A nanobody against an RlpA-like barrel protein

The surface this nanobody covers is a patch of strands and loops, edged by a short helix, on the RlpA-like double-psi beta-barrel domain-containing protein of Elaphomyces granulatus.

The target sequence is MLFGKTLVALATVFGLSAAAAHNNGRGTIYFQAGVTGSCGKTEPDSAVIAAISNTFMKGQANSQYCGRKIKVTNVGSNSGAKGKGKTLIVPVEDTCPICGENDIYFSLGAWNKLTDNSAPATIIIDWDFV

The starting nanobody is EVQLQASGGGFVQPGGSLRLSCAASGATFRRGAMGWFRQAPGKEREFVSAISTGDETIHYYADSVKGRFTISRDNSKNTVYLQMNSLRAEDTATYYCAWGRRFTSSGPYGYWGQGTQVTVSS

Co-folded model of the target and the binder:
Amino acid sequence: MLFGKTLVALATVFGLSAAAAHNNGRGTIYFQAGVTGSCGKTEPDSAVIAAISNTFMKGQANSQYCGRKIKVTNVGSNSGAKGKGKTLIVPVEDTCPICGENDIYFSLGAWNKLTDNSAPATIIIDWDFV
Amino acid sequence: EVQLQASGGGFVQPGGSLRLSCAASGATFRRGAMGWFRQAPGKEREFVSAISTGDETIHYYADSVKGRFTISRDNSKNTVYLQMNSLRAEDTATYYCAWGRRFTSSGPYGYWGQGTQVTVSS
Repeated sequence: MLFGKTLVALATVFGLSAAAAHNNGRGTIYFQAGVTGSCGKTEPDSAVIAAISNTFMKGQANSQYCGRKIKVTNVGSNSGAKGKGKTLIVPVEDTCPICGENDIYFSLGAWNKLTDNSAPATIIIDWDFV
Repeated sequence: EVQLQASGGGFVQPGGSLRLSCAASGATFRRGAMGWFRQAPGKEREFVSAISTGDETIHYYADSVKGRFTISRDNSKNTVYLQMNSLRAEDTATYYCAWGRRFTSSGPYGYWGQGTQVTVSS
């Protein structure tokens, strides 16, 4: 077994494939509520934006991840949200300080697109930076 | 610092109606959403309804209550109402109100009130 060479190939795959994607995350809705996000913008709840964990944002205002696009797939819900299989490309515009690494808060606008206008719930998400 | 007082629960026969109130006090009114969750014995807490405090046209209902429950608010009193019509035995639960920026079907964030008991039984 070529462990070193195989791992090197897998490392290059992280640069090229969804295998390095963030998997089995929790997606939930949050309201902007007139609050300025960590990327410096004050967005309406209808805006299509996401907040990601401090694993990436590191508590920084205007993080290097601000404005970065992520491609999110709704993998399903154990709590009744619709939209399994939907994908969305959305900019990172805020920080979720209580999120685990793969978890995302979605604005109302983003949530509605990912969940076919479902009531607040939790979805399972897979996502990548794009 | 925010205190939420839920009221209006009680005992009612199937097909009856109740109106729940949730009054916010003790803090500056903050934009977000106010809503209702319920928990029956042996079940996880579940989302019932929510209304945006910034845009009252934005509101949500769990599928199980659509067409029977109506959420509304009175911004002058920092109070949210849940009109519950056509009540069924499965609506029996402790009803909690909450205020915050994040609502999930199972996990509370933000401020929570004491529960008010709704019992629907013949």

Numbering is sequential along each chain, with no antibody scheme applied. All structures and effects come from prediction, and none has been checked by experiment. Each variant is made from the baseline, the best design so far, and compared with it.

We begin in the binder's CDR3 with arginine 101 to tryptophan. The arginine lies against target Tyr30 and Val35 and hydrogen bonds to the backbone of Phe31. Predicted binding shows a loss relative to the baseline. The variant has no reliable placement, perhaps because a rigid indole cannot follow the arginine's path.

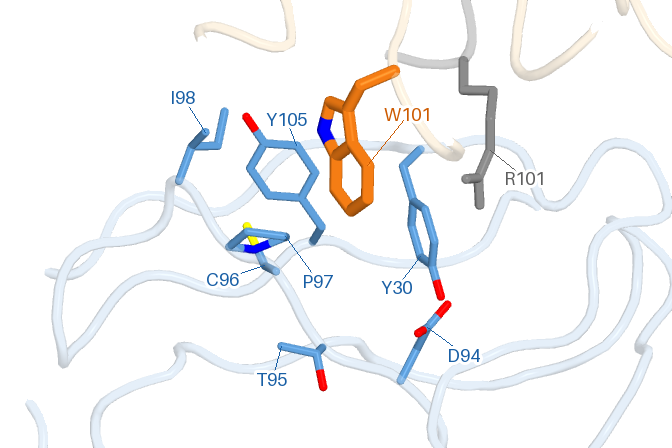
Arginine 101 to tryptophan near target Tyr30, Pro97 and Ile98, with the old side chain gray, the new one orange and target residues blue. The close-ups each come from a single predicted structure, whose polar contacts are dashed; a bond that most other predictions lack is treated as absent in the text.

The neighboring replacement, arginine 102 to tryptophan, alters a residue resting on target Tyr30 and Tyr105. Modeled affinity moves downward. Again the pose is uncertain, so the contacts offer no explanation.

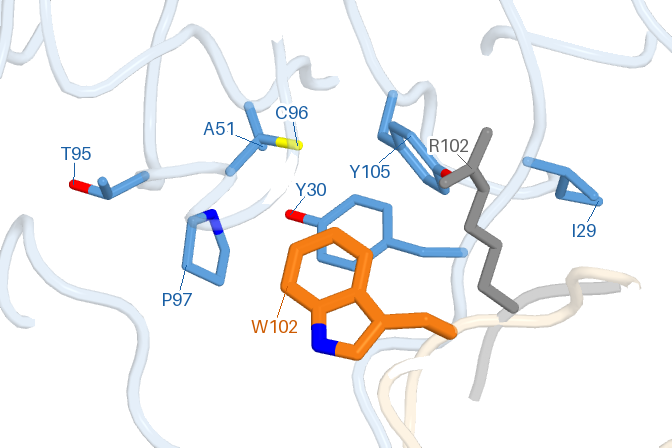
Arginine 102 to tryptophan near target Tyr30, Pro97 and Tyr105.

The next variant combines arginine 101 to lysine, phenylalanine 103 to asparagine and tyrosine 109 to isoleucine. The arginine bonds to target Phe31, the phenylalanine grazes Ile29 and Pro120, and the tyrosine leans on Ile98. Computationally, this binder compares unfavorably with the baseline. It finds no dependable pose, and the blame cannot be divided among the three.

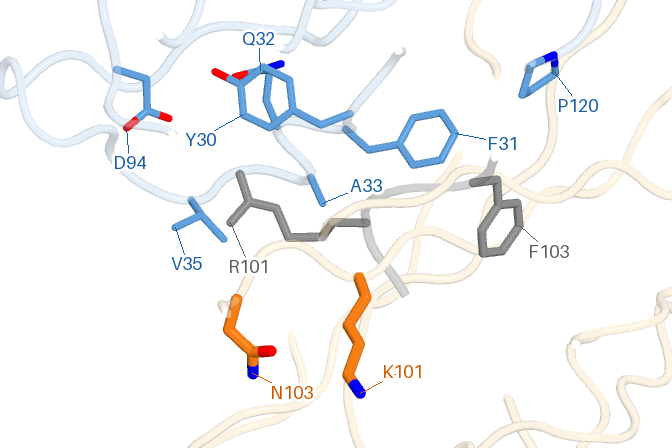
Arginine 101 to lysine and phenylalanine 103 to asparagine near target Tyr30, Phe31 and Pro120.

Now arginine 102 to tryptophan is joined by phenylalanine 103 to tryptophan and threonine 104 to serine. The old residues meet target Tyr30 and Tyr105, Ile29 and Pro120, and Thr28, respectively. In the model the combination enhances binding, and all three are carried forward.

Binder Trp102 spreads across target Tyr30, Ala51, Cys96, Pro97, Ile98 and Tyr105. Binder Trp103 rests against target Phe31 and Pro120, while its backbone hydrogen bonds to Thr28, Tyr105 and the main chain of Ile29. Binder Ser104 makes only light contact, and framework Tyr60 gains a bond to target Asn112. Since Trp102 alone was unfavorable, it presumably needs one or both companions to seat the loop.

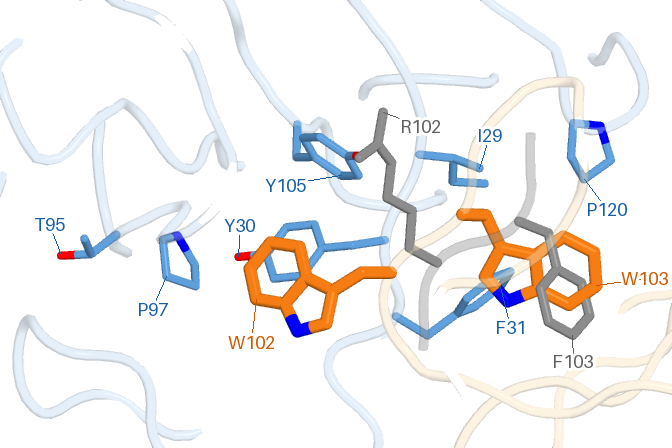
Arginine 102 and phenylalanine 103, each to tryptophan, near target Tyr30, Phe31, Tyr105 and Pro120.

Tryptophan 103 to leucine replaces the ring lying against target Phe31 and Pro120. The predicted result is a large loss against the new baseline. No convincing pose remains; leucine is hydrophobic, but probably too small to fill the space.

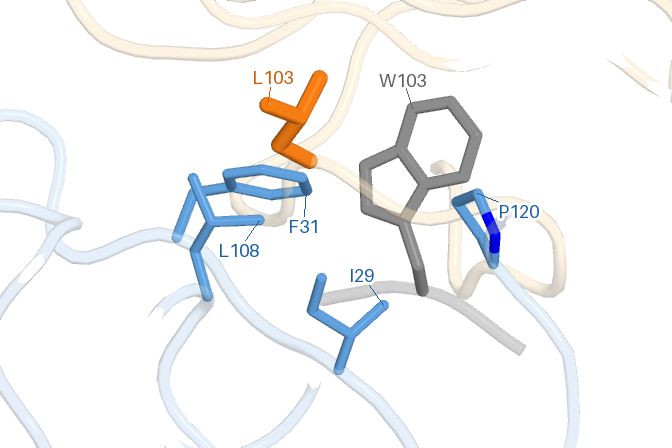
Tryptophan 103 to leucine, laid onto the earlier pose, near target Ile29, Phe31 and Pro120.

Tryptophan 103 to tyrosine puts a different aromatic against the same target residues. Computed affinity falls sharply, and the placement is again unreliable. Aromatic character seems insufficient without the breadth of the indole.

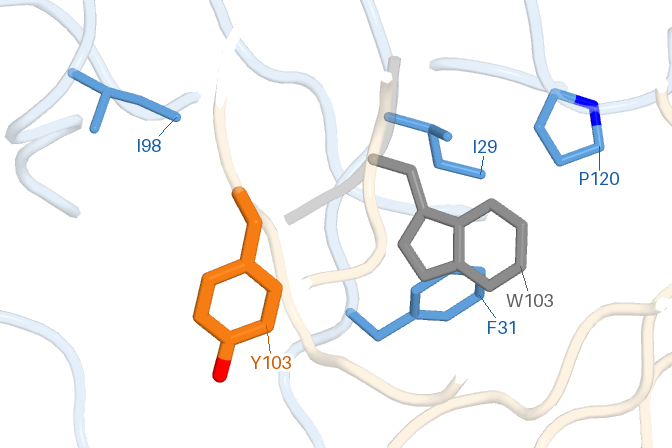
Tryptophan 103 to tyrosine, laid onto the earlier pose, near target Ile29, Phe31 and Pro120.

Glycine 32 to alanine, at a CDR1 residue brushing target Ala33, comes with tryptophan 102 to tyrosine and tryptophan 103 to phenylalanine, the rings on target Tyr30 and Phe31. This binder is predicted to bind far less well than the baseline and has no trustworthy pose. That fits a need for tryptophan at 103, though the other replacements may contribute.

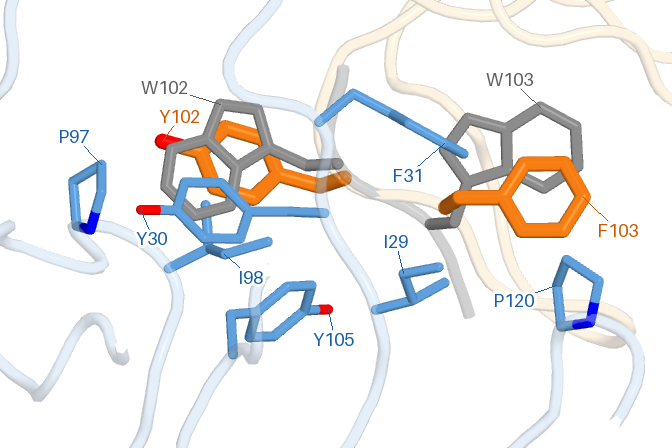
Tryptophan 102 to tyrosine and tryptophan 103 to phenylalanine near target Tyr30, Phe31 and Tyr105.

Another variant carries arginine 31 to tyrosine, serine 104 to arginine and serine 105 to arginine. Binder Arg31 skims target Ala33, Ser104 sits loosely by Arg26 and Thr28, and Ser105 touches Ala121 and bonds to Thr122. Together they appear to impair modeled binding severely. The pose is unresolved; crowding and repulsion near target Arg26 are plausible, but no replacement is isolated.

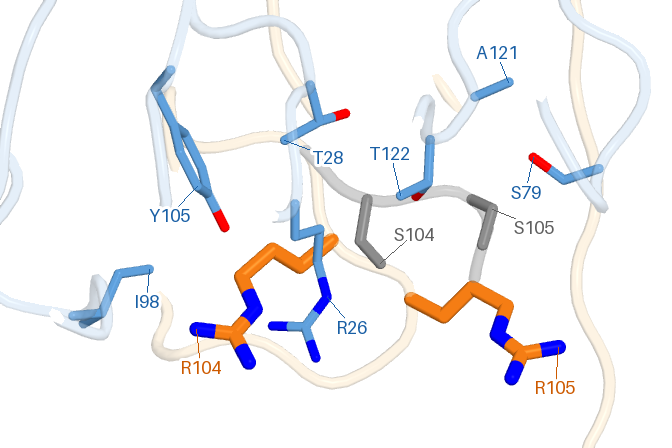
Serines 104 and 105, each to arginine, near target Arg26, Thr28 and Thr122.

In CDR1, alanine 33 to proline changes a small residue lying on target Phe31. The prediction is a gain over the baseline, and the proline stays. It keeps that contact, while binder Asp55 gains a hydrogen bond to target Ser46 and binder Arg101 one to the backbone of Gln32. Proline may stiffen the loop in a useful shape.

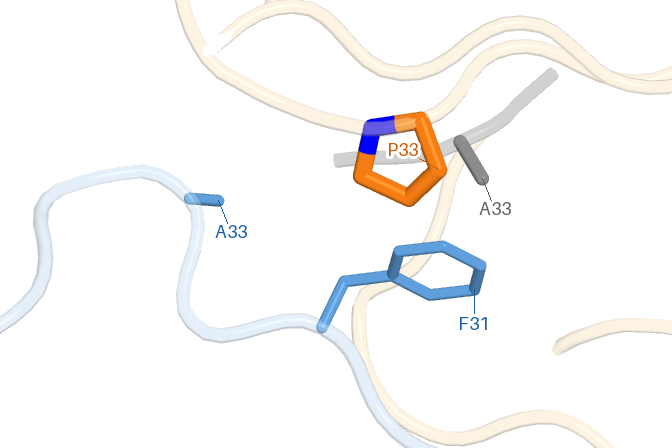
Alanine 33 to proline beside target Phe31 and Ala33.

Aspartate 55 to arginine alters the CDR2 residue now bonded to target Ser46. Expected affinity declines. The arginine finds no lasting partner, and binder Tyr60 loses contact with target Ser118. Despite target Glu43 and Asp45 nearby, a long positive side chain apparently fits poorly.

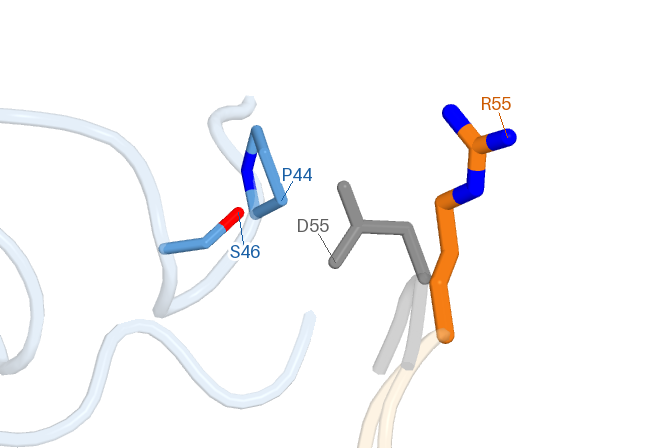
Aspartate 55 to arginine near target Pro44 and Ser46.

Proline 33 to leucine, serine 52 to proline and arginine 101 to serine together change three residues that meet target Phe31. The computed binding is weaker than the baseline's. The nanobody docks differently, with its Leu33 on target Pro120, its Pro52 still on Phe31 and its Ser101 making no stable contact. Losing the arginine's hydrogen bonds may matter, but the effects cannot be separated.

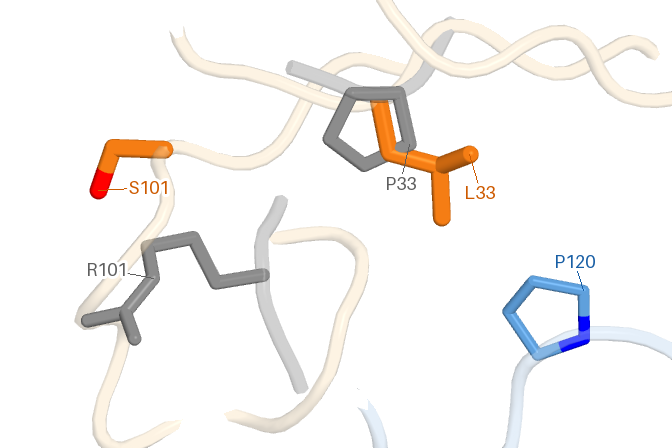
Arginine 101 to serine and proline 33 to leucine, with the old binder laid onto the new pose and target Pro120 drawn.

Arginine 31 to tyrosine now appears alone, at a residue only skimming target Ala33. It impairs binding in the model. The tyrosine touches Ala33 just as lightly, so the contacts leave the loss unexplained.

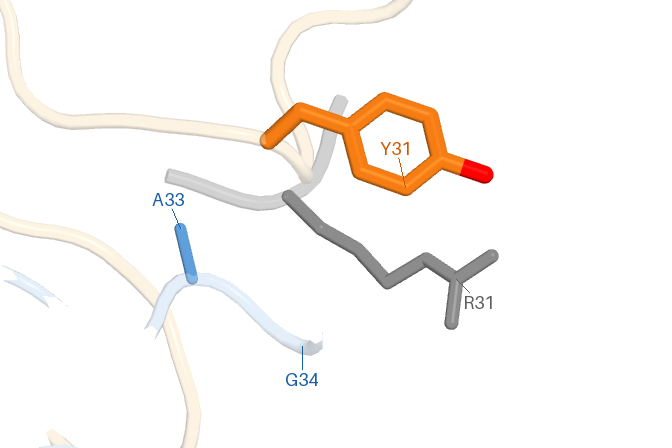
Arginine 31 to tyrosine near target Ala33 and Gly34.

Aspartate 55 to leucine gives up the side chain bonded to target Ser46. Predicted binding improves, and this becomes the baseline. The leucine lies along target Thr42, Glu43 and Pro44, while binder Glu56 settles on Pro44 and takes over hydrogen bonding to Ser46. Binder Tyr60 loses packing against target Ser118 and Ala119. Probably leucine suits the nonpolar parts of this loop, and removing a negative charge near acidic residues may help.

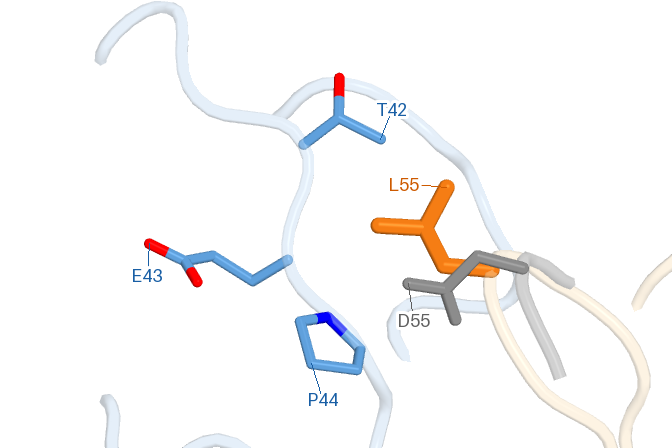
Aspartate 55 to leucine near target Thr42, Glu43 and Pro44, with the old binder laid onto the new pose.

Glycine 54 to asparagine adds a side chain where the binder just brushes target Ala33 and Gly34. Modeled affinity drops steeply. The asparagine holds no contact, binder Leu55 leaves target Thr42 and Glu43, and the bond to target Asp45 passes from binder Ser52 to Thr53. The turn likely needs glycine's small size or flexibility.

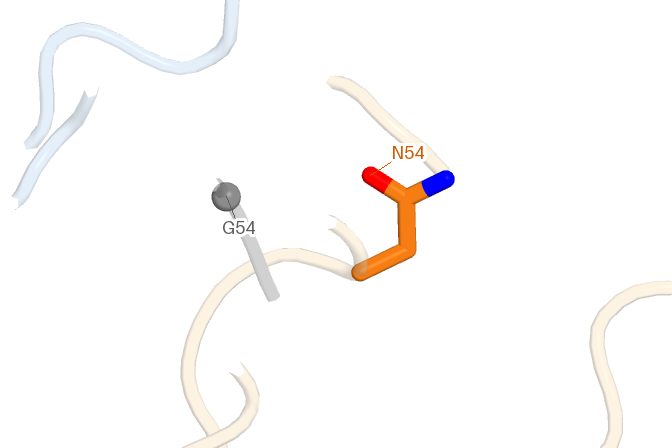
Glycine 54 to asparagine, with the old binder laid onto the new pose and no target residue close enough to draw.

Serine 105 to asparagine changes a residue resting on target Ala121. Computationally, it binds about as well as the baseline, and serine is retained. The asparagine keeps that contact and hydrogen bonds to target Thr122, perhaps merely replacing bonds to water.

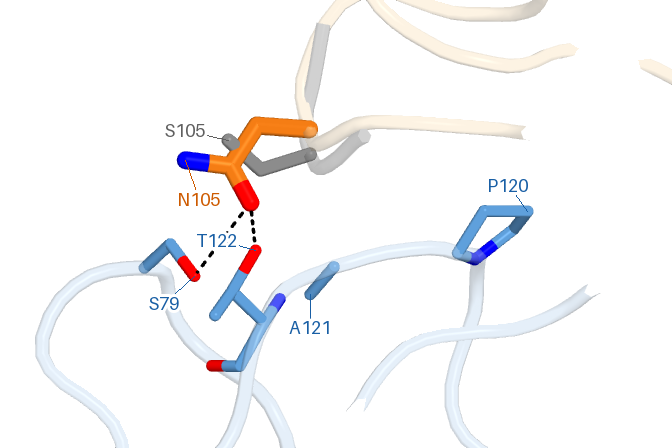
Serine 105 to asparagine near target Ala121 and Thr122.

Leucine 55 to tyrosine enlarges the residue lying along target Thr42, Glu43 and Pro44. It appears to impair predicted binding greatly. The tyrosine makes no persistent contact, and binder Glu56 loses its hold on target Pro44 and Ser46. Like arginine, it may be too long for this spot.

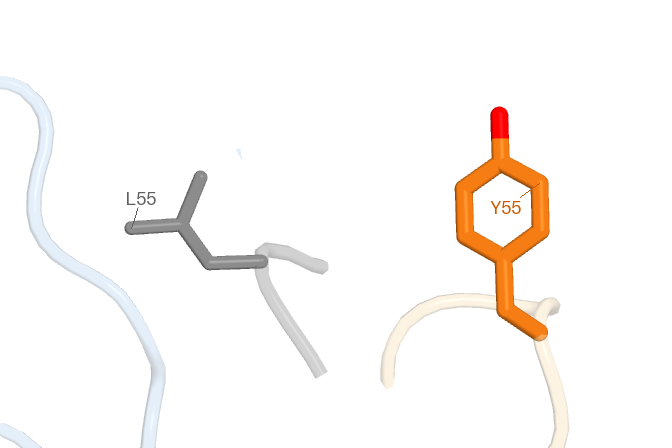
Leucine 55 to tyrosine, with the old binder laid onto the new pose and no target residue close enough to draw.

The best design overall carries alanine 33 to proline, aspartate 55 to leucine, arginine 102 to tryptophan, phenylalanine 103 to tryptophan and threonine 104 to serine. It is predicted to bind far better than the start, with moderate confidence in its interface.

Its sequence is EVQLQASGGGFVQPGGSLRLSCAASGATFRRGPMGWFRQAPGKEREFVSAISTGLETIHYYADSVKGRFTISRDNSKNTVYLQMNSLRAEDTATYYCAWGRWWSSSGPYGYWGQGTQVTVSS

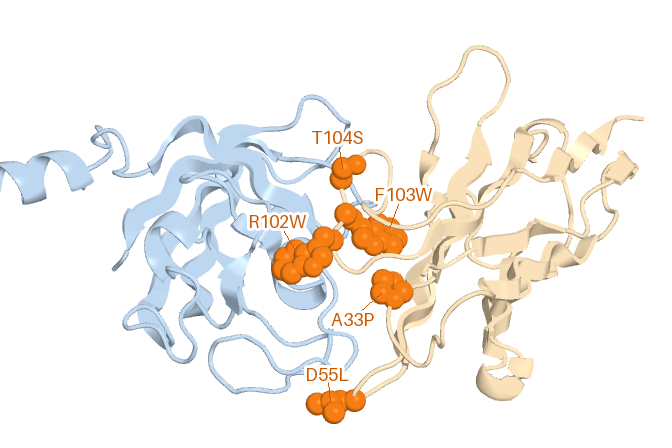
The final complex, with the target pale blue, the binder pale orange and side chains that differ from the start as orange spheres.

For this target, the predictions favor a CDR3 with tryptophan at 103 against target Phe31 and Pro120, and tryptophan at 102 across Tyr30, Pro97 and Tyr105, introduced together with serine at 104. Binder Arg101 supplies hydrogen bonds to the target backbone at Phe31, and every variant lacking it fares worse. Around that core, they favor binder Pro33 on target Phe31, and Gly54 followed by Leu55, with the leucine on target Thr42 to Pro44 and binder Glu56 bonded to Ser46. Binder position 105 accepts either serine or asparagine. The predictions argue against smaller residues at binder position 103, arginine or tyrosine at 55, asparagine at 54 and tyrosine at 31, and, less certainly, against paired arginines at 104 and 105.